Nanobody variants against holo-[acyl-carrier-protein] synthase

The target is holo-[acyl-carrier-protein] synthase from Mycoplasmatota, possibly a single domain of it: MKIGVDITSISRFKQLTPGFEKRFCHIDELKRLETQVDKAHYLASLWAIKEALFKADNSLCFFDQINIQKNNGLWVYKDWKISTSNEQDLIVAFVATDKE

The starting binder is a nanobody (VHH): EVQLLESGGGLVQPGGSLRLSCAASGFTLSYHSISWVRQAPGKGPEWVSGINGIDDRAYYADSVKGRFTISRDNSKNTLYLQMNSLRAEDTAVYYCAKPYSPNDLTNIEYRGQGTLVTVSS

In silico complex, binder last:
């Protein structure tokens, strides 16, 4: 079993240098970003999930190639189990997989 | 339109060196993860090296680690692969690529036409 965890602040993503989201977002995530009501929360979630994925599996090192989706309120990436939680300005992401 | 143009291939003896270039136009290379991929005659594509768009950290396949160095010059929008201590098994067409998803060379967002490297006595 591989596991990873990351915590970040949502406020980091309220004042991003223009274009920085392209460095870690997949092209399809950039499309979905256009329709997000809370863009900073969405970006912070993606960052925390991808950092957690990298900690669990260092081969997942090209964040803009990782396309995190959300289906029925659940984060989805391949066979990974993904959960996030936030309190005030902090967001935590936890990821796990049974695969080697 | 996005274009990737590789150059610098050629014939070299075992133990020799070559430097490959990939000039990009139509997108900003520094924002993206980009890789070198090679394909030997009659074989499938093999990932060689990649550089991420966040902090330019470089990653290598075990078969080339210590011999190859990936880099880029953001002012020239150009990716490089310095290949040292070349071996016969390094013979392939080398191309720069932006895969659509990790570890999947069958779905590539952008790639060049490639440059041939032949390592032979």
């Amino acid at each position: 079993m591989k596991i990873g965890v990351d915590i970040t602040s949502i406020s980091r993503f309220k004042q991003l240098t223009p274009g920085f989201e392209k460095r870690f977002c997949h092209i399809d995530e950039l499309k979905r970003l256009e329709t997000q009501v809370d863009k900073a929360h969405y970006l912070a979630s993606l960052w925390a999930i991808k950092e957690a994925l990298f900690k669990a599996d260092n081969s997942l090192c090209f964040f803009d190639q990782i396309n995190i989706q959300k289906n029925n309120g659940l984060w989805v990436y391949k066979d990974w189990k993904i959960s996030t939680s936030n309190e005030q300005d902090l967001i935590v992401a936890f990821v796990a997989t049974d695969k080697e | 339109e996005v274009q990737l143009l590789e150059s610098g291939g050629g014939l070299v003896q075992p133990g020799g060196s070559l430097r490959l270039s990939c000039a990009a136009s139509g997108f900003t290379l520094s924002y993206h993860s980009i890789s070198w991929v090679r394909q030997a005659p009659g074989k499938g594509p093999e990932w060689v090296s990649g550089i991420n768009g966040i902090d330019d950290r470089a990653y290598y396949a075990d078969s080339v680690k210590g011999r190859f160095t990936i880099s880029r010059d953001n002012s020239k929008n150009t990716l490089y692969l310095q290949m040292n201590s070349l071996r016969a098994e390094d013979t392939a067409v080398y191309y720069c690529a932006k895969p659509y998803s990790p570890n999947d060379l069958t779905n590539i967002e952008y790639r060049g036409q490639g440059t041939l490297v032949t390592v032979s006595s």

The site includes a target loop running from Leu60 to Gln65, the helical residues Lys22, Arg23 and Trp47, and a patch around His26 and Asp28. Numbering is sequential along each chain and follows no antibody scheme. All structures and effects on binding are computed by a structure prediction model, so they are plausible guesses rather than measurements. Each round compares one substitution with the template, meaning the best design so far.

Round 1 tries Pro99Ala in CDR3, where the proline rests against target Gln65. The variant scores far below the template, and the model cannot place it reliably on the target. Proline restricts the backbone, so alanine may leave the loop too flexible.

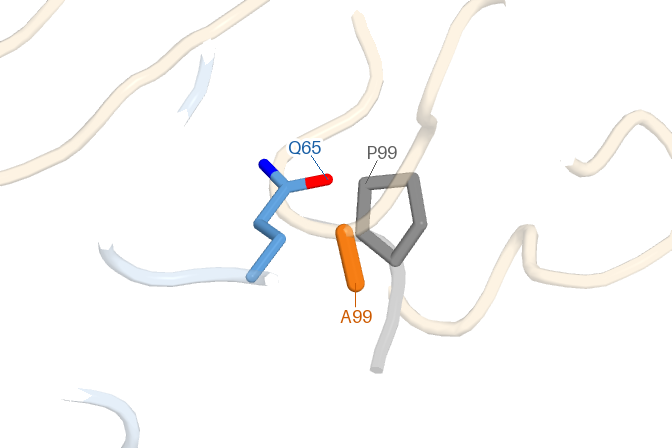
Pro99Ala near target Gln65, with the old side chain in gray, the new one in orange and the target in blue. Each close-up shows one of several predicted models, with close polar atoms joined by dashes; some don't hold up in repeat predictions, and the text doesn't count them.

Round 2 replaces the same proline beside target Gln65 with a polar residue, Pro99Asn. Predicted affinity decreases sharply, again without a dependable binding mode. Two quite different replacements faring alike suggests that the ring itself matters.

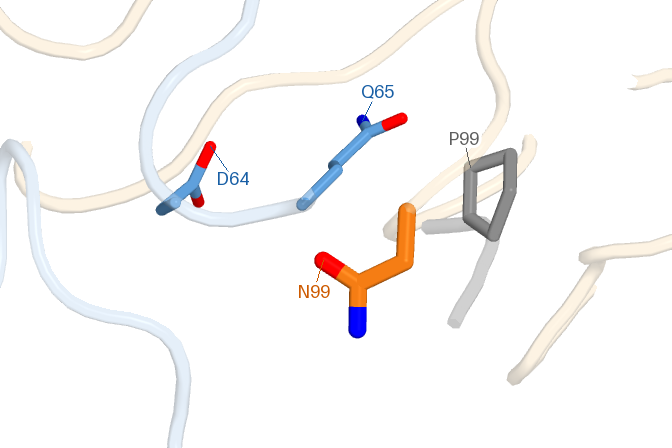
Pro99Asn with target Asp64 and Gln65.

In round 3, Ile54Pro alters a CDR2 residue that nestles among target Arg23, Trp47 and Phe63. The predicted effect is strongly negative. No convincing complex emerges; proline probably fills this largely hydrophobic patch poorly and may also bend the loop.

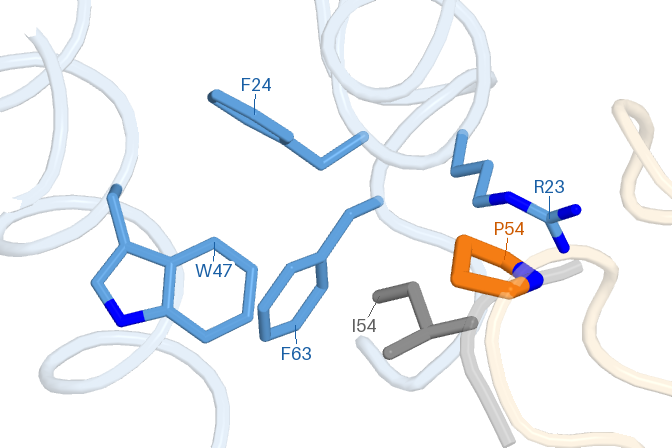
Ile54Pro overlaid on the template pose, with target Arg23, Phe24, Trp47 and Phe63.

Round 4 makes Tyr100Phe in CDR3. The tyrosine lies against target His26, bonds to it through the backbone, and also hydrogen-bonds to target Asp28. The variant comes out far behind in the prediction, and its placement is uncertain. Only the hydroxyl is removed, which points to the Asp28 bond as an important anchor.

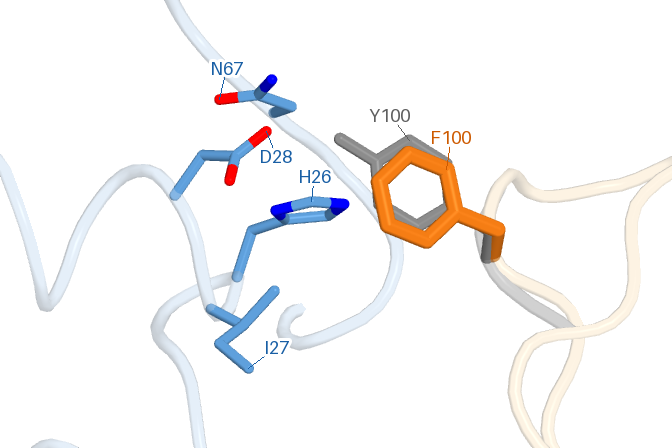
Tyr100Phe with target His26, Ile27, Asp28 and Asn67.

Round 5, Ser101Tyr, enlarges a CDR3 residue that only grazes target Gln65. This is expected to hurt. The tyrosine makes just glancing contact with target His26 and Gln65, while binder Tyr100 loses its hydrogen bond to target Asp28. The added bulk seems to disturb its neighbor and offer little in return.

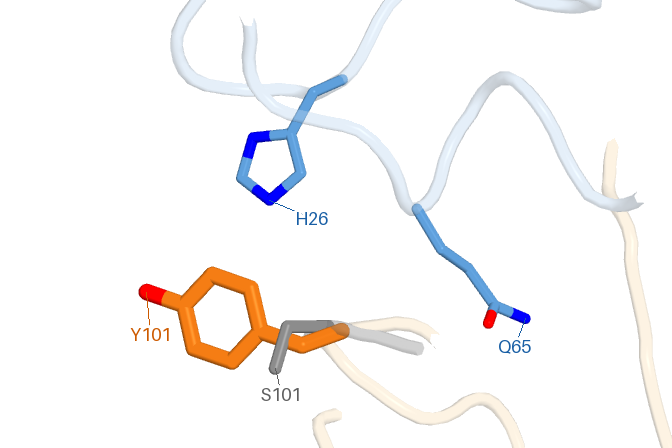
Ser101Tyr with target His26 and Gln65.

Round 6 tests Ile54Phe, at the isoleucine that meets target Arg23, Trp47 and Phe63. It scores below the template. The ring keeps those partners and adds target Phe20, and binder Asn52 gains a hydrogen bond to the backbone of target Cys61. These contacts do not explain the decline, though the larger ring may fit with some strain.

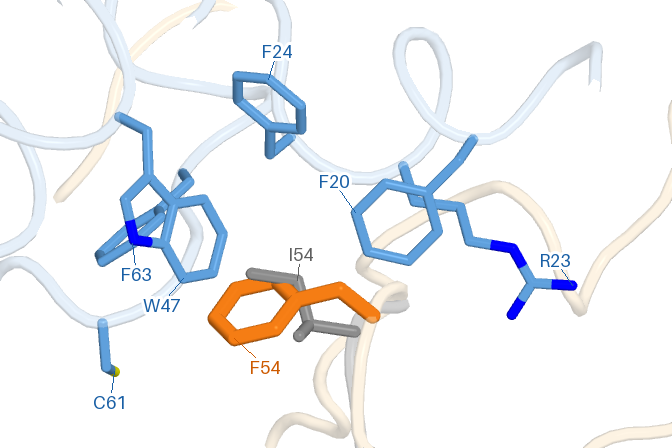
Ile54Phe with target Phe20, Arg23, Phe24, Trp47, Cys61 and Phe63.

In round 7, Gly53Asp adds a side chain to a CDR2 glycine whose backbone hydrogen-bonds to target Arg23. Predicted affinity decreases greatly, and the model settles on no clear arrangement. Although an acid could in principle pair with the arginine, the loop may need glycine's small size or unusual backbone angles.

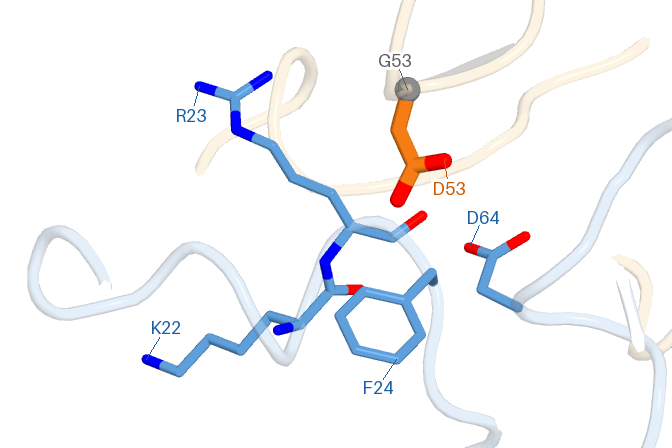
Gly53Asp overlaid on the template pose, with target Lys22, Arg23, Phe24 and Asp64.

Round 8 moves to CDR1 with Ser33Ala. The serine touches target Phe62 and hydrogen-bonds to target Asp64 through both backbone and side chain. The substitution is expected to hurt badly. The resulting complex is too uncertain to read, but the missing hydroxyl bond to Asp64 is the likely cause.

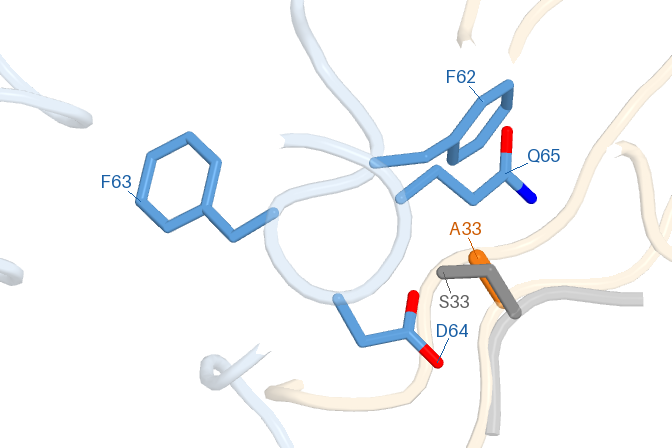
Ser33Ala with target Phe62, Phe63, Asp64 and Gln65.

Round 9 makes Pro102Val, at a CDR3 proline lying against target Leu60 and Gln65. The variant comes out ahead in the prediction and becomes the template. Valine contacts target Phe62, Gln65 and Ile66 and forms a backbone-to-backbone hydrogen bond with Gln65. Elsewhere, binder Ser33 gains a backbone bond to target Gln65, and binder Tyr100 settles against target Asp28. Unlike proline, valine has a backbone NH to donate, which probably lets it pair with the target loop while its branched side chain covers hydrophobic surface.

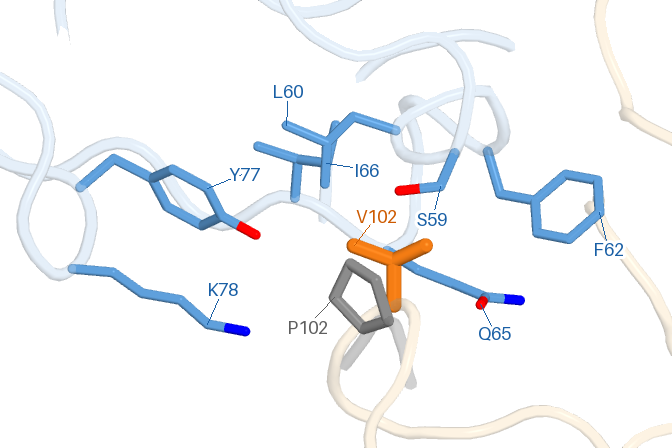
Pro102Val with target residues including Leu60, Phe62, Gln65 and Ile66.

Round 10 applies Ile54Asp to the new template, placing a charge where isoleucine contacts target Arg23, Trp47 and Phe63. It scores far below the template and yields no trustworthy pose. Burying a carboxylate beside aromatic rings probably costs more than the arginine can repay. Of the replacements here, hydrophobic phenylalanine does the least predicted harm.

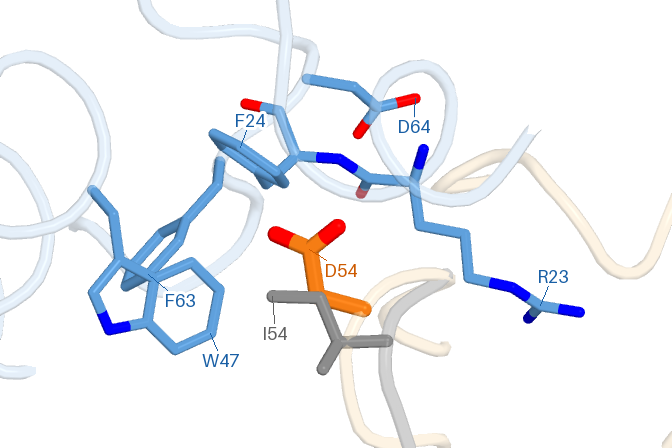
Ile54Asp overlaid on the template pose, with target Arg23, Phe24, Trp47, Phe63 and Asp64.

Round 11 repeats Gly53Asp, now alongside binder Val102, with the glycine still bonded to target Arg23. The predicted effect is once more strongly negative, and the binding mode is unresolved. The change in CDR3 apparently does nothing to make room for aspartate in CDR2.

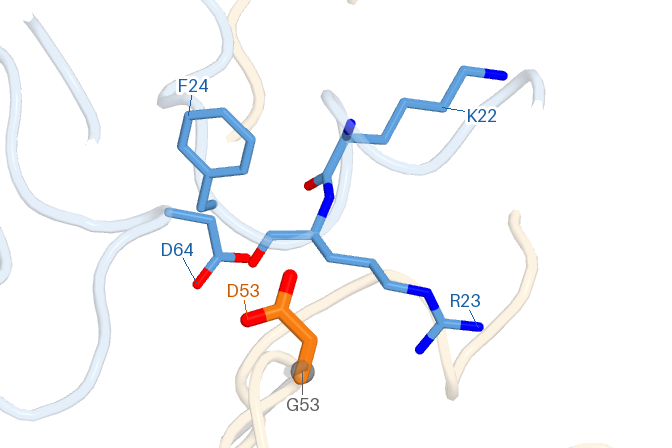
Gly53Asp overlaid on the pose of the Val102 template, with target Lys22, Arg23, Phe24 and Asp64.

Round 12 tries Gly50Leu, at a CDR2 glycine that just brushes target Phe62. The variant falls far behind in the prediction and cannot be positioned with confidence. Binder Ser33, Trp47, Asn52 and Tyr59 already surround Phe62, so leucine may take up space that the ring needs.

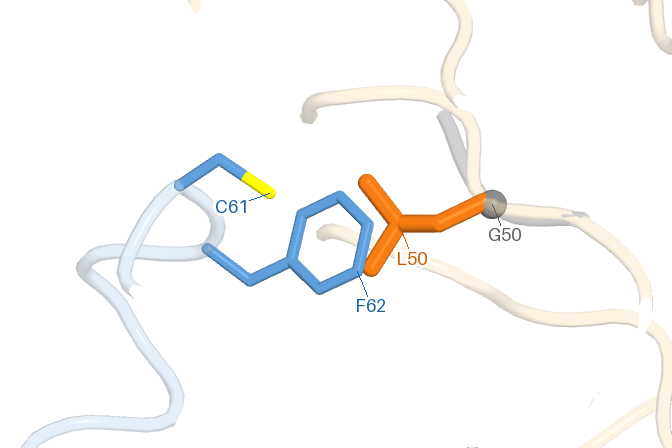
Gly50Leu overlaid on the template pose, with target Cys61 and Phe62.

In round 13, His32Asn changes a CDR1 residue with only marginal contact to target Asp64. Predicted affinity decreases steeply, and no reliable complex is found. So faint a contact does not account for the size of the loss.

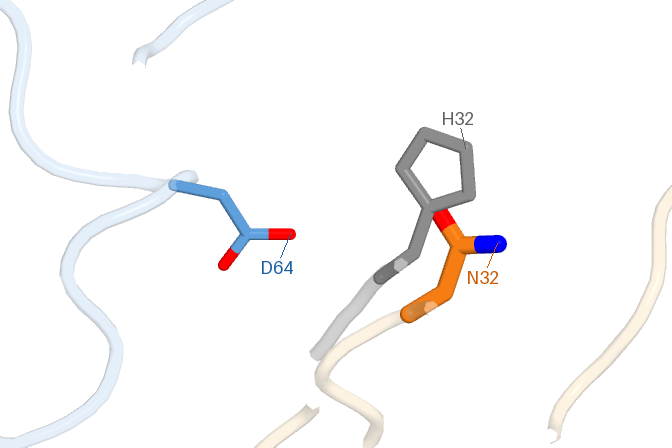
His32Asn beside target Asp64.

Round 14 puts a smaller residue at that spot near target Asp64, His32Ser. This too scores far below the template, with its orientation in doubt. Since neither small polar residue stands in for histidine, the ring may support the shape of CDR1 and so position binder Ser33.

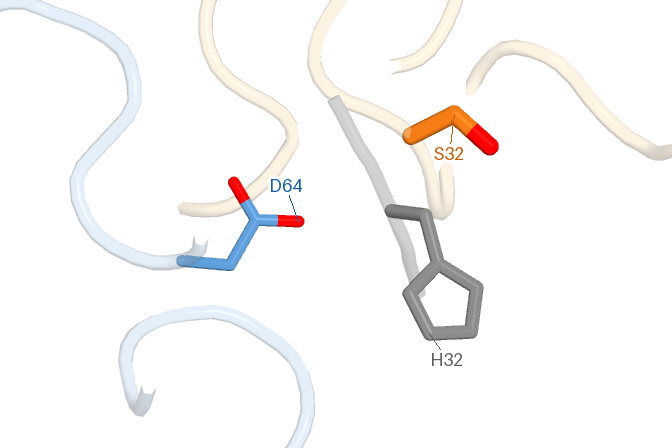
His32Ser beside target Asp64.

Round 15 makes Ser101Asp. In the current template the serine lightly touches target Gln65, Tyr77 and Lys78. Predicted affinity increases, and the substitution is carried forward with Val102. The aspartate lies against Tyr77, hydrogen-bonds to it and forms a salt bridge with Lys78, although binder Pro99 slips away from target Gln65 in this model. A short acid seems to suit these polar partners, which serine hardly reaches and the bulky tyrosine of round 5 does not engage.

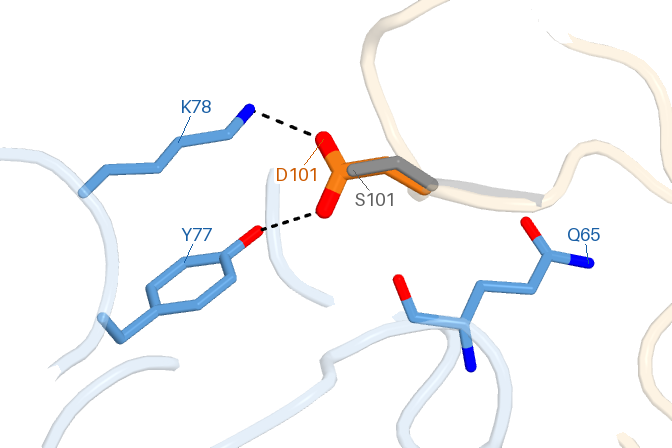
Ser101Asp with target Gln65, Tyr77 and Lys78.

Round 16 tests Tyr59Ala in CDR2, where the tyrosine covers target Cys61 and Phe62. The predicted effect is large and negative. Alanine keeps only the Phe62 contact. Binder Lys98 loses its salt bridge to target Asp64, and binder Tyr100 loses its packing against target His26 and its hydrogen bond to Asp28. New contacts link binder Asn52, Arg57 and Tyr100 to target Cys61, Phe54 and Ile27, respectively. Such scattered changes suggest that the ring helps set the angle of the whole nanobody.

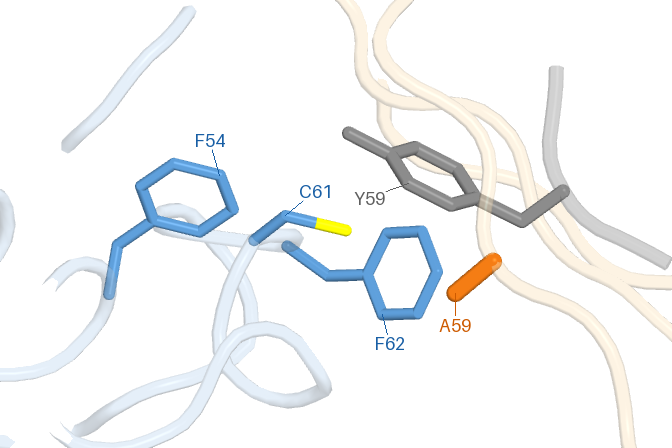
Tyr59Ala with target Phe54, Cys61 and Phe62.

Round 17, Val102Pro, restores the starting residue. The valine at this stage touches target Leu60, Phe62, Gln65 and Ile66 and pairs with the Gln65 backbone. The reversal comes out far behind in the prediction. Proline retains only its packing against Gln65, and the hydrogen bonds from binder Asp101 to target Tyr77 and from binder Asn103 to target Ser59 disappear. The backbone pairing probably aligns this whole stretch of CDR3.

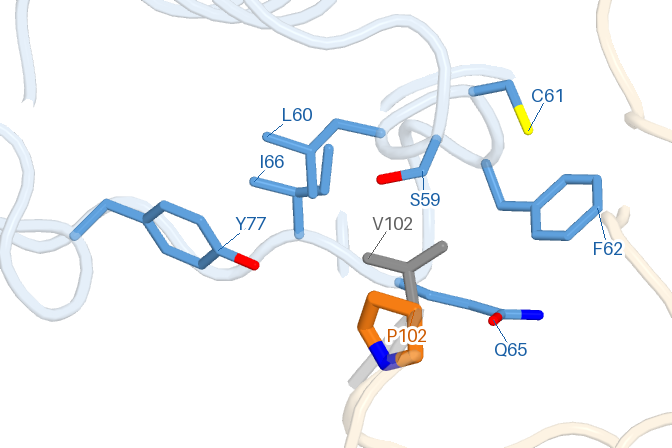
Val102Pro with target residues including Ser59, Leu60, Phe62, Gln65, Ile66 and Tyr77.

Round 18 tries Ser30Lys, at a CDR1 serine whose backbone hydrogen-bonds to target Arg23. It scores about level with the template, which stays as it is. The bond is no longer seen, and the lysine brings its positive charge close to the arginine. The contacts do not explain why this costs so little; perhaps the flexible side chain stays mostly in solvent.

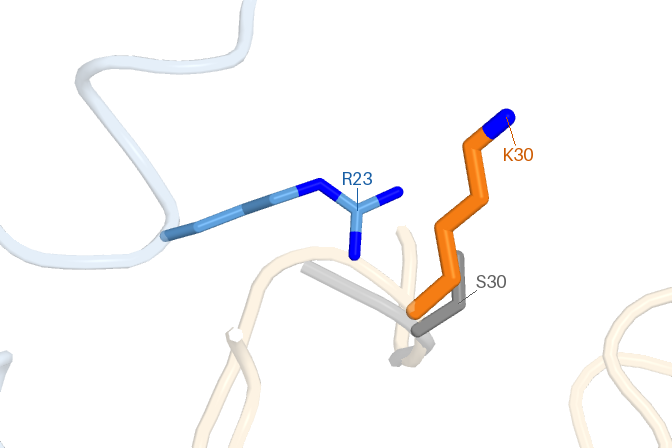
Ser30Lys beside target Arg23.

Round 19 makes Ile108Phe, at a CDR3 position with no consistent target contact. The predicted effect is positive, and the variant becomes the template. Phenylalanine has no steady partner on the target either, but binder Tyr59 now reaches target Phe54, and binder Lys98 presses against target Asp64 and Gln65. Packing is lost between binder Tyr31 and target Lys22, and between binder Val102 and target Gln65. The benefit is presumably indirect, perhaps through the way CDR3 sits against the body of the nanobody.

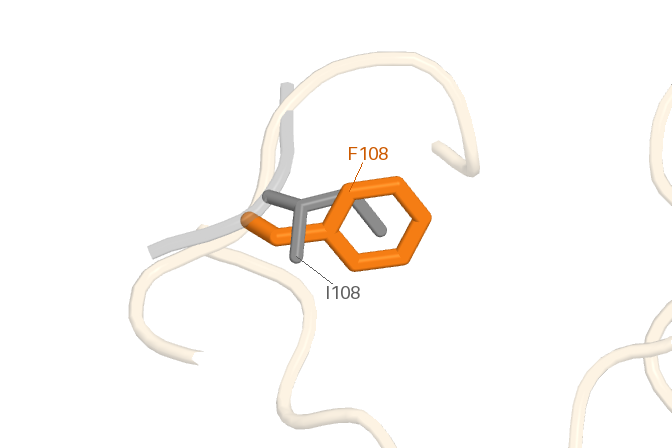
Close-up of Ile108Phe in the binder.

The best design overall is Ser101Asp/Pro102Val/Ile108Phe, which scores far above the starting binder in the prediction: EVQLLESGGGLVQPGGSLRLSCAASGFTLSYHSISWVRQAPGKGPEWVSGINGIDDRAYYADSVKGRFTISRDNSKNTLYLQMNSLRAEDTAVYYCAKPYDVNDLTNFEYRGQGTLVTVSS

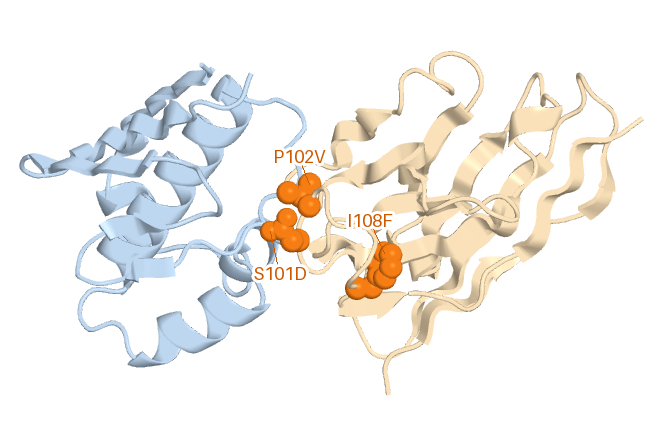
The final complex, with the target in pale blue, the binder in pale orange and the side chains that differ from the start as orange spheres.

The predictions favor a binder that encloses target Phe62 and satisfies the polar groups beside it. On the binder, this means aromatic Trp47 and Tyr59 together with Asn52 around the ring, and glycine at position 50 apparently leaving it room. Target Asp64 takes a hydroxyl from binder Ser33 and a positive charge from binder Lys98. The patch formed by target Arg23, Phe24, Trp47 and Phe63 is best served, among the residues tried, by a branched hydrophobic isoleucine at binder position 54, next to a glycine at 53.

In CDR3, the predictions favor proline at 99, a tyrosine at 100 whose hydroxyl can reach target Asp28, and a short acid at 101 for target Tyr77 and Lys78. Binder position 102 does best with a hydrophobic residue whose backbone can pair with target Gln65, and phenylalanine at 108 appears to help from outside the interface. The binder changes expected to hurt are proline at 54 or 102, an acid at 53 or 54, extra bulk at 50 or 54, a large ring at 101, loss of the hydroxyl at 33 or 100, and loss of the ring at 32, 59 or 99.